# Designing a minibinder against glycine cleavage system H protein

A glutamate on a strand of the target, bacterial glycine cleavage system H protein, lay where arginines from the second and third helices of a 65-residue minibinder converged. The structures and binding effects described here were inferred by computation, not observed in experiments.

Target sequence: MAKELLVPDNLLYTREHEWVLLLQNGNARVGITDYAQHELGDIVHVEMPEVEKRLEKGDTAAEIESVKSVASVYAPVTGTVVACNESLDPADVNGNPYDKGWLFEMSCDTTDGLLNPTEYRGIIS

Starting binder: SMEEKVEYYLNLARREGEKVVKKILDKELKRLRKQGEKAAEELLFFRLLMRDVWKGMREARAAAQ

This is the structural model for those sequences.
Amino acid sequence: MAKELLVPDNLLYTREHEWVLLLQNGNARVGITDYAQHELGDIVHVEMPEVEKRLEKGDTAAEIESVKSVASVYAPVTGTVVACNESLDPADVNGNPYDKGWLFEMSCDTTDGLLNPTEYRGIIS
Amino acid sequence: SMEEKVEYYLNLARREGEKVVKKILDKELKRLRKQGEKAAEELLFFRLLMRDVWKGMREARAAAQ
């Protein structure tokens, strides 16, 4: 039985397999997709960005270390880091990537260049 | 053995708390990564150790519910 990878309809995405939730206050919450966590395997550590750090779209914001590899998490938008998930259990990035597995939040002036769910599904198919 | 090391850290977590163990293991992971290719086998072993310790902590929390 093939497992179907989730791509929620309420998010925006990058080609590098990050997801973006636009929050009510205009900030962006960021994590990695179900596709990305599946490719990485069991995650053992996440190195978070510093709060108040200014990032340009495409900058390395965080790093994820799995049992087999290290991957960069790139800033999906330009802005400033406002919060990190202080209670993150690395296993939640694997098991609950779109909710408990969120990584950090940042300010967000524009979502230009982000993919809608249909576009992102086309990339991972 | 991997089993002995996992039990050591689970006992430490019971005595000193999970945050203490997470701090220790995260620090050691960073040290090993700085050694590059020289520590590749040791790093792989250590990543597996971390996974098993995290799993044991999750199981202990679930059992205490």

That glutamate was the target's Glu65, and the site around it mixed acidic side chains with valines and a histidine. Every edit was made to the binder, and each mutant was built from and compared with the incumbent, the best design up to that point.

## Around the target's Glu65

The first mutant, with phenylalanine in place of Leu29 and isoleucine in place of both Leu44 and Leu48, was predicted to impair binding severely. Leu29 had rested against the target's His45 and Glu65, and Leu48 against its Val67. No reliable bound arrangement emerged, so crowding by the ring was only a guess.

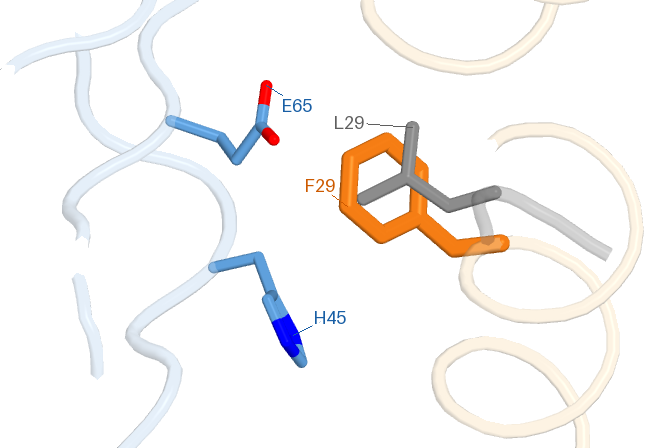
Phenylalanine (orange) in place of Leu29 (gray), beside the target's His45 and Glu65 (blue). Each close-up shows one of several predicted models, with close polar atoms joined by dashes; the text goes by what most predictions agree on, which may be fewer bonds.

Arginine in place of Leu29, aspartate in place of Leu44 and valine in place of Arg47 were predicted to impair binding greatly. Arg47 had formed a salt bridge with the target's Glu65, which valine could not supply. The mutant's own contacts were uncertain.

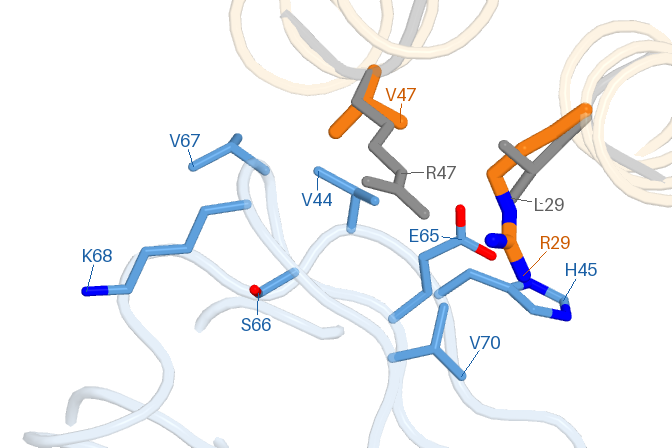
Valine in place of Arg47 and arginine in place of Leu29, overlaid on the incumbent's pose near target Glu65 and Val67.

With tryptophan in place of Arg33, glutamate in place of Leu44 and leucine in place of Arg47, predicted binding was badly impaired. Both arginines serving the target's Glu65 were gone and an acid had arrived, which may explain why no convincing complex formed.

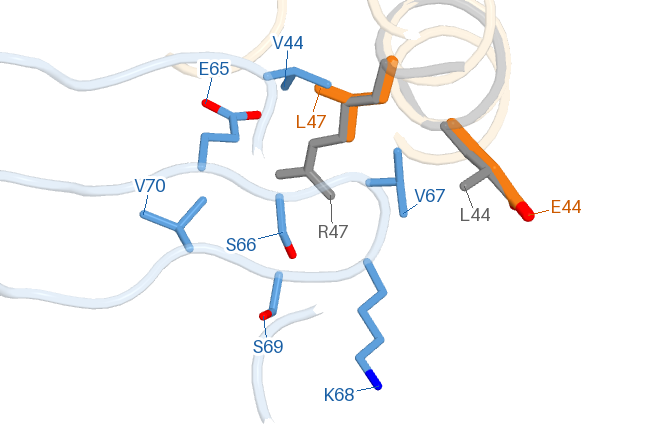
Leucine in place of Arg47 and glutamate in place of Leu44, overlaid on the incumbent's pose near target Glu65 and Val67.

## The His45 strand and Asp89 loop of the target

Leucine in place of Asp26, threonine in place of Arg33 and lysine in place of Trp54 were predicted to impair binding sharply. Arg33 had paired with the target's Glu63 and Glu65, while Asp26 and Trp54 had hydrogen-bonded to its His45 and Val44 backbone, respectively. Any of these losses could have left the binder without a clear seat.

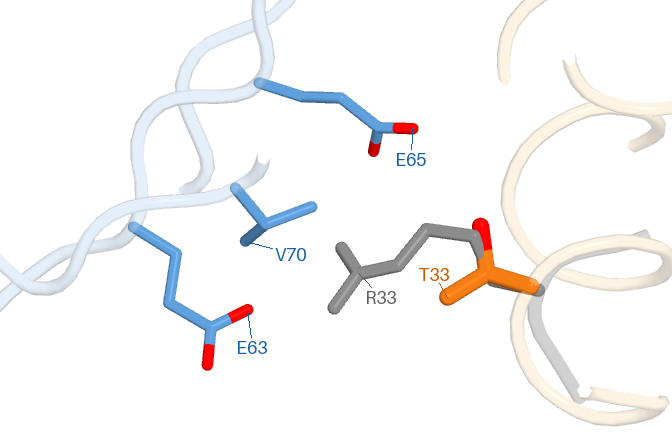
Threonine in place of Arg33, superimposed on the incumbent's pose near target Glu63, Glu65 and Val70.

A mutant with tyrosine in place of Asp26, histidine in place of Lys30 and glutamate in place of Trp54 was predicted to impair binding heavily. Its placement was unresolved. Histidine, being mostly neutral, was probably a poor substitute in Lys30's salt bridge to the target's Glu47.

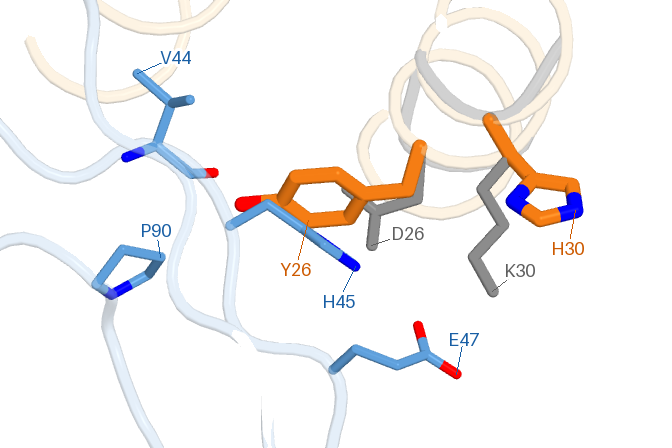
Tyrosine in place of Asp26 and histidine in place of Lys30, overlaid on the incumbent's pose near target His45 and Glu47.

Tyrosine in place of Lys30, with histidine in place of both Arg58 and Arg61, was predicted to impair binding greatly. The lysine had paired with the target's Glu47 and the arginines with its Asp89, so lost positive charge plausibly left the binder unanchored.

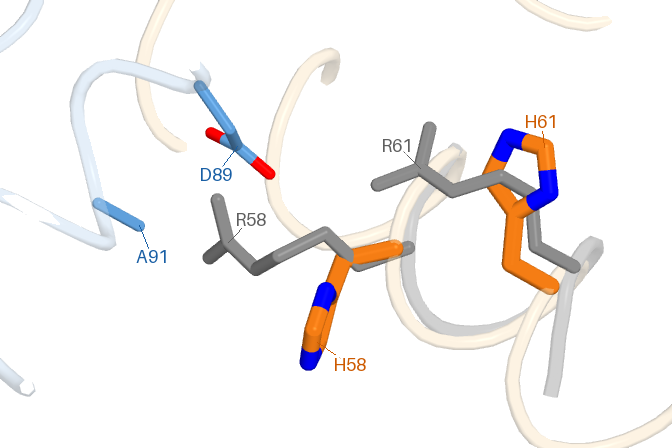
Histidines in place of Arg58 and Arg61, superimposed on the incumbent's pose near target Asp89 and Ala91.

## The target's Val44 and Val67

Phenylalanine in place of Leu29, tyrosine in place of Leu48 and tryptophan in place of Met50 were predicted to impair binding severely. The old side chains had touched the target's His45, Val67 and Val44, respectively. The rings may have been too bulky together, though no trustworthy structure showed this.

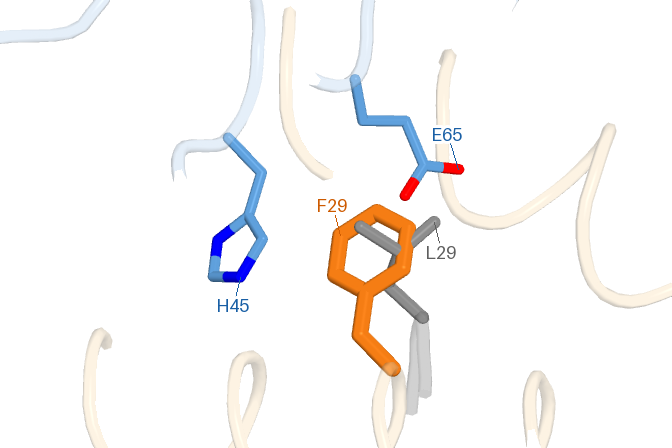
Phenylalanine in place of Leu29, next to target His45 and Glu65.

For lysine in place of Leu12, phenylalanine in place of Leu44 and valine in place of Phe46, the prediction was greatly impaired binding. Leu44 had only grazed the target's Val67 and the others had no lasting contact, so the interface did not explain the failure to settle.

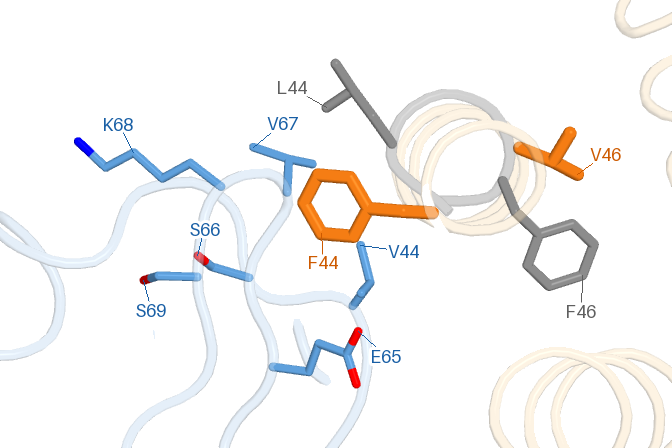
Phenylalanine in place of Leu44 and valine in place of Phe46, overlaid on the incumbent's pose with target Val44 and Val67.

Arginine in place of Lys23, isoleucine in place of Asp26 and leucine in place of Arg51 were predicted to improve binding greatly. Leu51 gave up the salt bridge to the target's Asp42 but still lay against that residue and Val67, and now reached its Val44. Ile26 kept contact with the target's His45 without the hydrogen bond, while Arg23, like the lysine, made no persistent contact.

Elsewhere, the binder's Arg47 gained a hydrogen bond to the target's Val67 backbone, and its Met50 eased away from the target's Val44. Better nonpolar packing was a likely reason for the gain, though no edit was tested alone. All three were carried forward in the new incumbent.

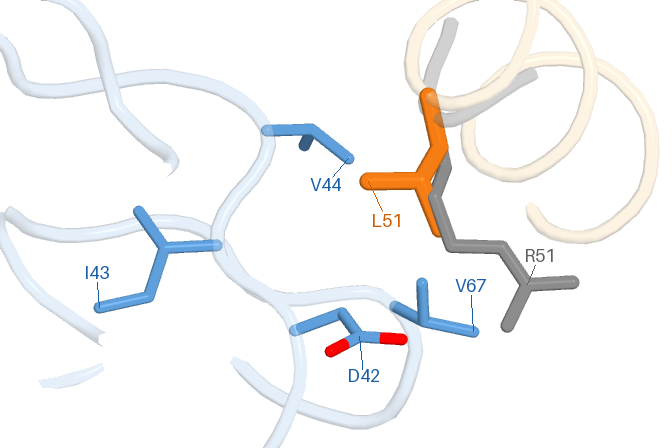
Leucine in place of Arg51, among target Asp42, Val44 and Val67.

Glutamate in place of both Arg47 and Leu51, with tryptophan in place of Met50, was predicted to impair binding drastically. Acids now occupied positions that had faced the target's Glu65 and Asp42, and repulsion may have prevented a well-defined complex.

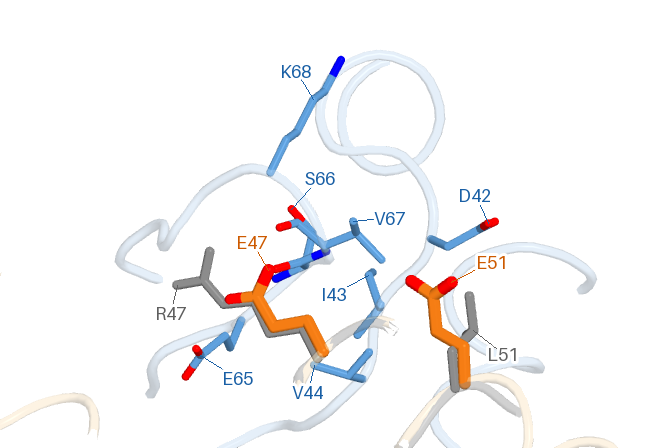
Glutamates in place of Arg47 and Leu51, superimposed on the incumbent's pose near target Asp42, Glu65 and Val67.

## The target's acidic side chains

Phenylalanine in place of Leu48, leucine in place of Arg58 and glutamine in place of Arg61 were predicted to impair binding. Phe48 still met the target's Val67 and Leu58 its Asp89, but Gln61 lost touch and the salt bridges to Asp89 disappeared. The binder's Arg47 also lost its hydrogen bond to the target's Val67. These losses apparently outweighed Met50's renewed contact with the target's Val44.

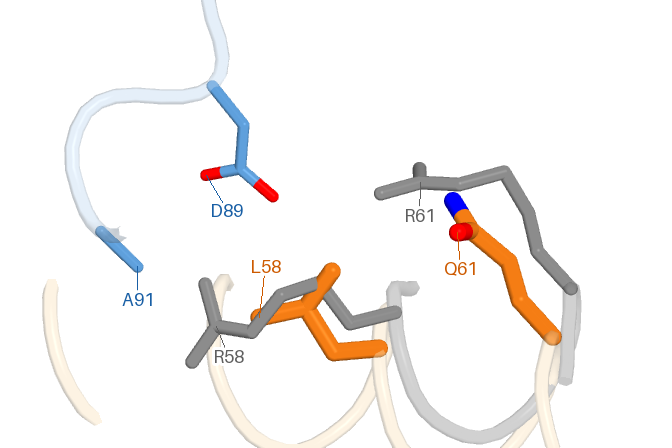
Leucine in place of Arg58 and glutamine in place of Arg61, by target Asp89 and Ala91.

Binding was predicted to be severely impaired by arginine in place of Leu29, phenylalanine in place of Arg33 and alanine in place of Arg58. The old arginines' salt bridges to the target's Glu63, Glu65 and Asp89 were forfeited. No dependable arrangement emerged, suggesting that the new arginine could not compensate.

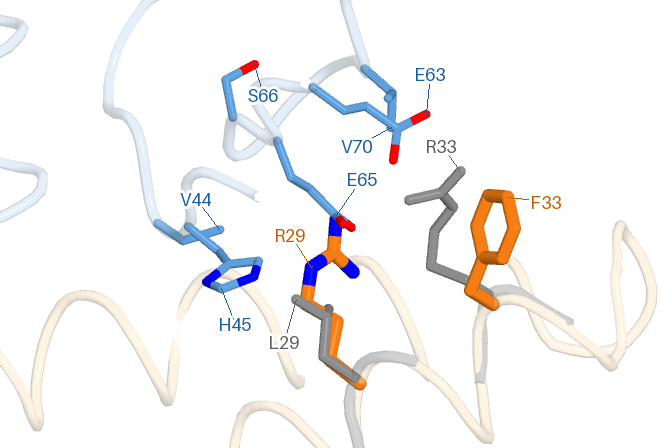
Phenylalanine in place of Arg33 and arginine in place of Leu29, overlaid on the incumbent's pose near target Glu63 and Glu65.

## Where the binder's helices met the target's strands

Tyrosine in place of Leu29, arginine in place of Lys30 and glycine in place of Leu44 were predicted to impair binding sharply. The charge facing the target's Glu47 was preserved, so the ring's bulk or glycine's tendency to loosen helices seemed likelier causes of the uncertain fit.

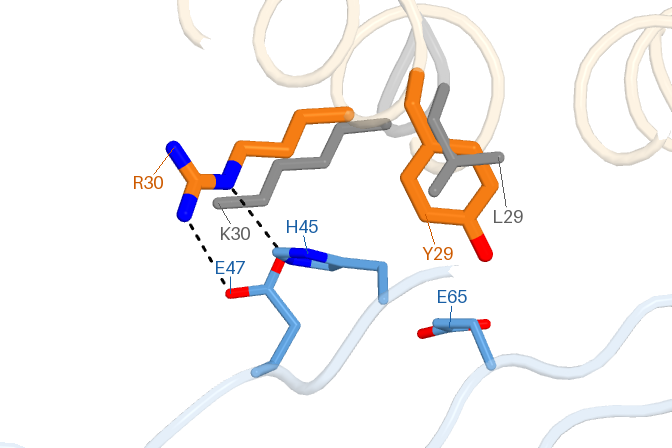
Tyrosine in place of Leu29 and arginine in place of Lys30, by target His45, Glu47 and Glu65.

With asparagine in place of Ile26, threonine in place of Leu48 and histidine in place of Arg61, predicted binding was greatly impaired. The binder could not be placed reliably, perhaps because it offered less nonpolar surface to the target's His45 and Val67 and less charge to its Asp89.

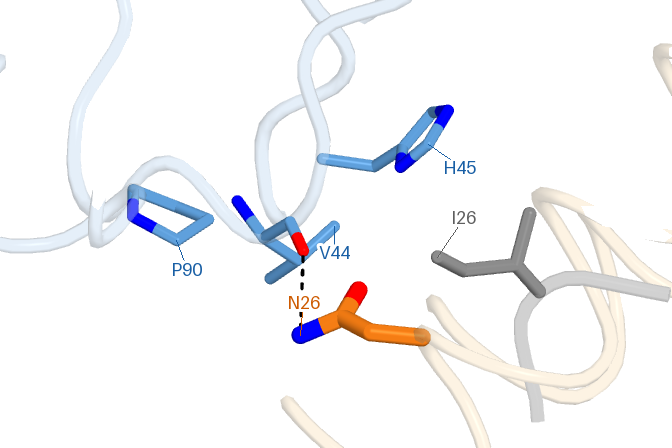
Asparagine in place of Ile26, near target Val44, His45 and Pro90.

Tyrosine in place of Ile26, phenylalanine in place of Leu29 and arginine in place of Leu51 were predicted to impair binding heavily. This removed the leucine spanning the target's Val44 and Val67 and may have crowded its His45, but the new contacts remained undetermined.

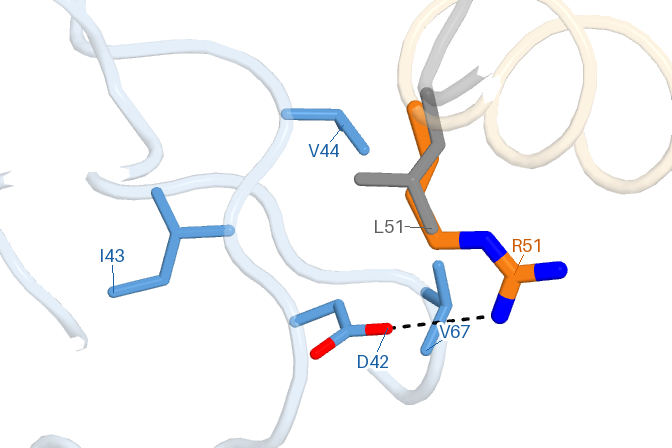
Arginine in place of Leu51, among target Asp42, Val44 and Val67.

A mutant carrying serine in place of Arg33, phenylalanine in place of Trp54 and glutamine in place of Arg58 was predicted to impair binding severely. Phenylalanine lacked the indole NH suited to bonding with the target's Val44 backbone. That, or the lost salt bridges, could explain the ill-defined complex.

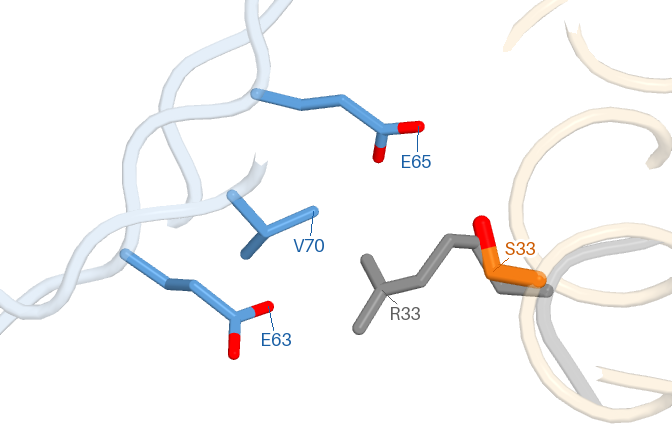
Serine in place of Arg33, superimposed on the incumbent's pose near target Glu63, Glu65 and Val70.

Lysine in place of Val20, glutamate in place of Leu29 and arginine in place of Lys30 were predicted to impair binding greatly. Val20 had made no regular contact, whereas Leu29 had adjoined the target's Glu65. An acid there may have been repelled, although the geometry was uncertain.

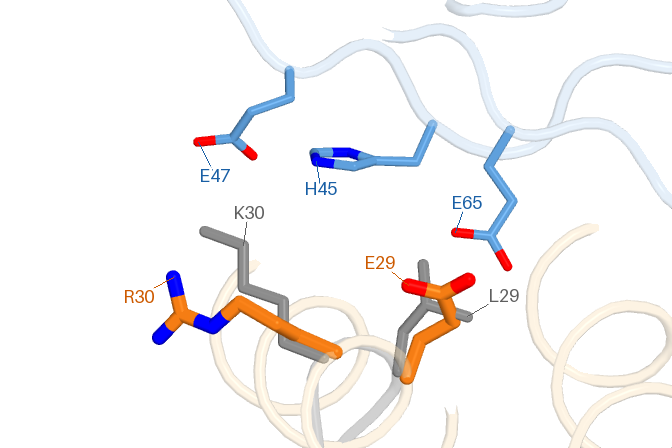
Glutamate in place of Leu29 and arginine in place of Lys30, overlaid on the incumbent's pose near target Glu47 and Glu65.

For leucine in place of Ile26, valine in place of Leu44 and isoleucine in place of Arg47, the prediction was badly impaired binding. No clear binding mode appeared. The first two edits were conservative, casting suspicion on the loss of Arg47's bonds to the target's Glu65 and the backbone of its Ser66 and Val67.

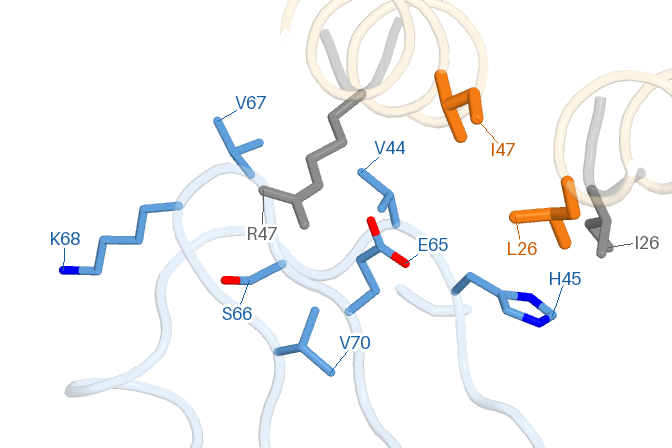
Isoleucine in place of Arg47 and leucine in place of Ile26, overlaid on the incumbent's pose near target His45, Glu65 and Val67.

Alanine in place of Arg14, serine in place of Leu29 and valine in place of Phe46 were predicted to improve binding. Ser29 exchanged leucine's packing against the target's His45 and Glu65 for a hydrogen bond to that glutamate. The binder's Met50 regained the target's Val44, while its Arg33 stopped packing against the target's Glu65 but kept the salt bridge. The new hydrogen bond may have helped, though binder positions 14 and 46, without stable target contacts before or after, could have acted indirectly. All three edits were kept.

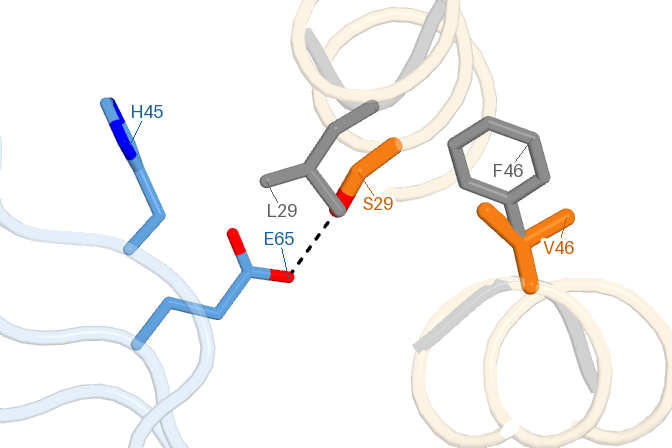
Serine in place of Leu29 and valine in place of Phe46, with target His45 and Glu65.

## The whole interface

This last mutant was the best design overall, predicted to improve binding greatly over the start. It carried Ala14, Arg23, Ile26, Ser29, Val46 and Leu51.

Final binder: SMEEKVEYYLNLAAREGEKVVKRILIKESKRLRKQGEKAAEELLFVRLLMLDVWKGMREARAAAQ

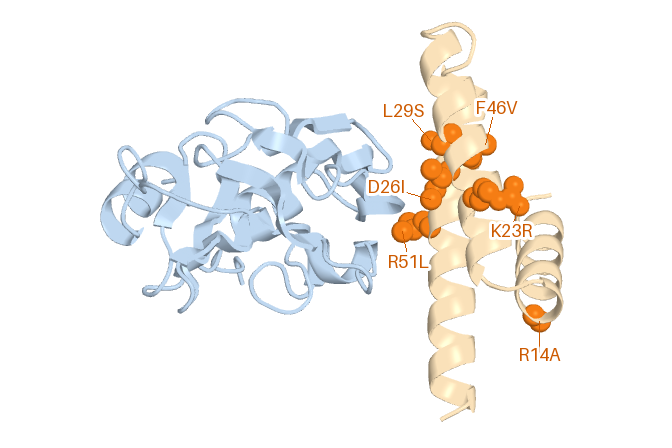
The final complex, with the target pale blue, the binder pale orange and side chains that differ from the start as orange spheres.

The predictions favored positive charge opposite most of the site's acids: the binder's Lys30 for the target's Glu47, Arg33 for its Glu63 and Glu65, Arg47 for its Glu65, and Arg58 and Arg61 for its Asp89. They favored nonpolar side chains alongside, with the binder's Ile26 on the target's His45, Leu48 on its Val67, and Met50 and Leu51 on its Val44, even at the cost of a salt bridge to its Asp42. Hydrogen bonds came from a small serine at binder position 29 to the target's Glu65, and from the binder's Arg47 and Trp54 to the target's backbone.

They disfavored stripping away the binder's remaining salt bridges or its Trp54, adding acids opposite the target's acids, and putting aromatic or charged side chains at binder position 29. Because every mutant combined several edits, each of these preferences remained an inference.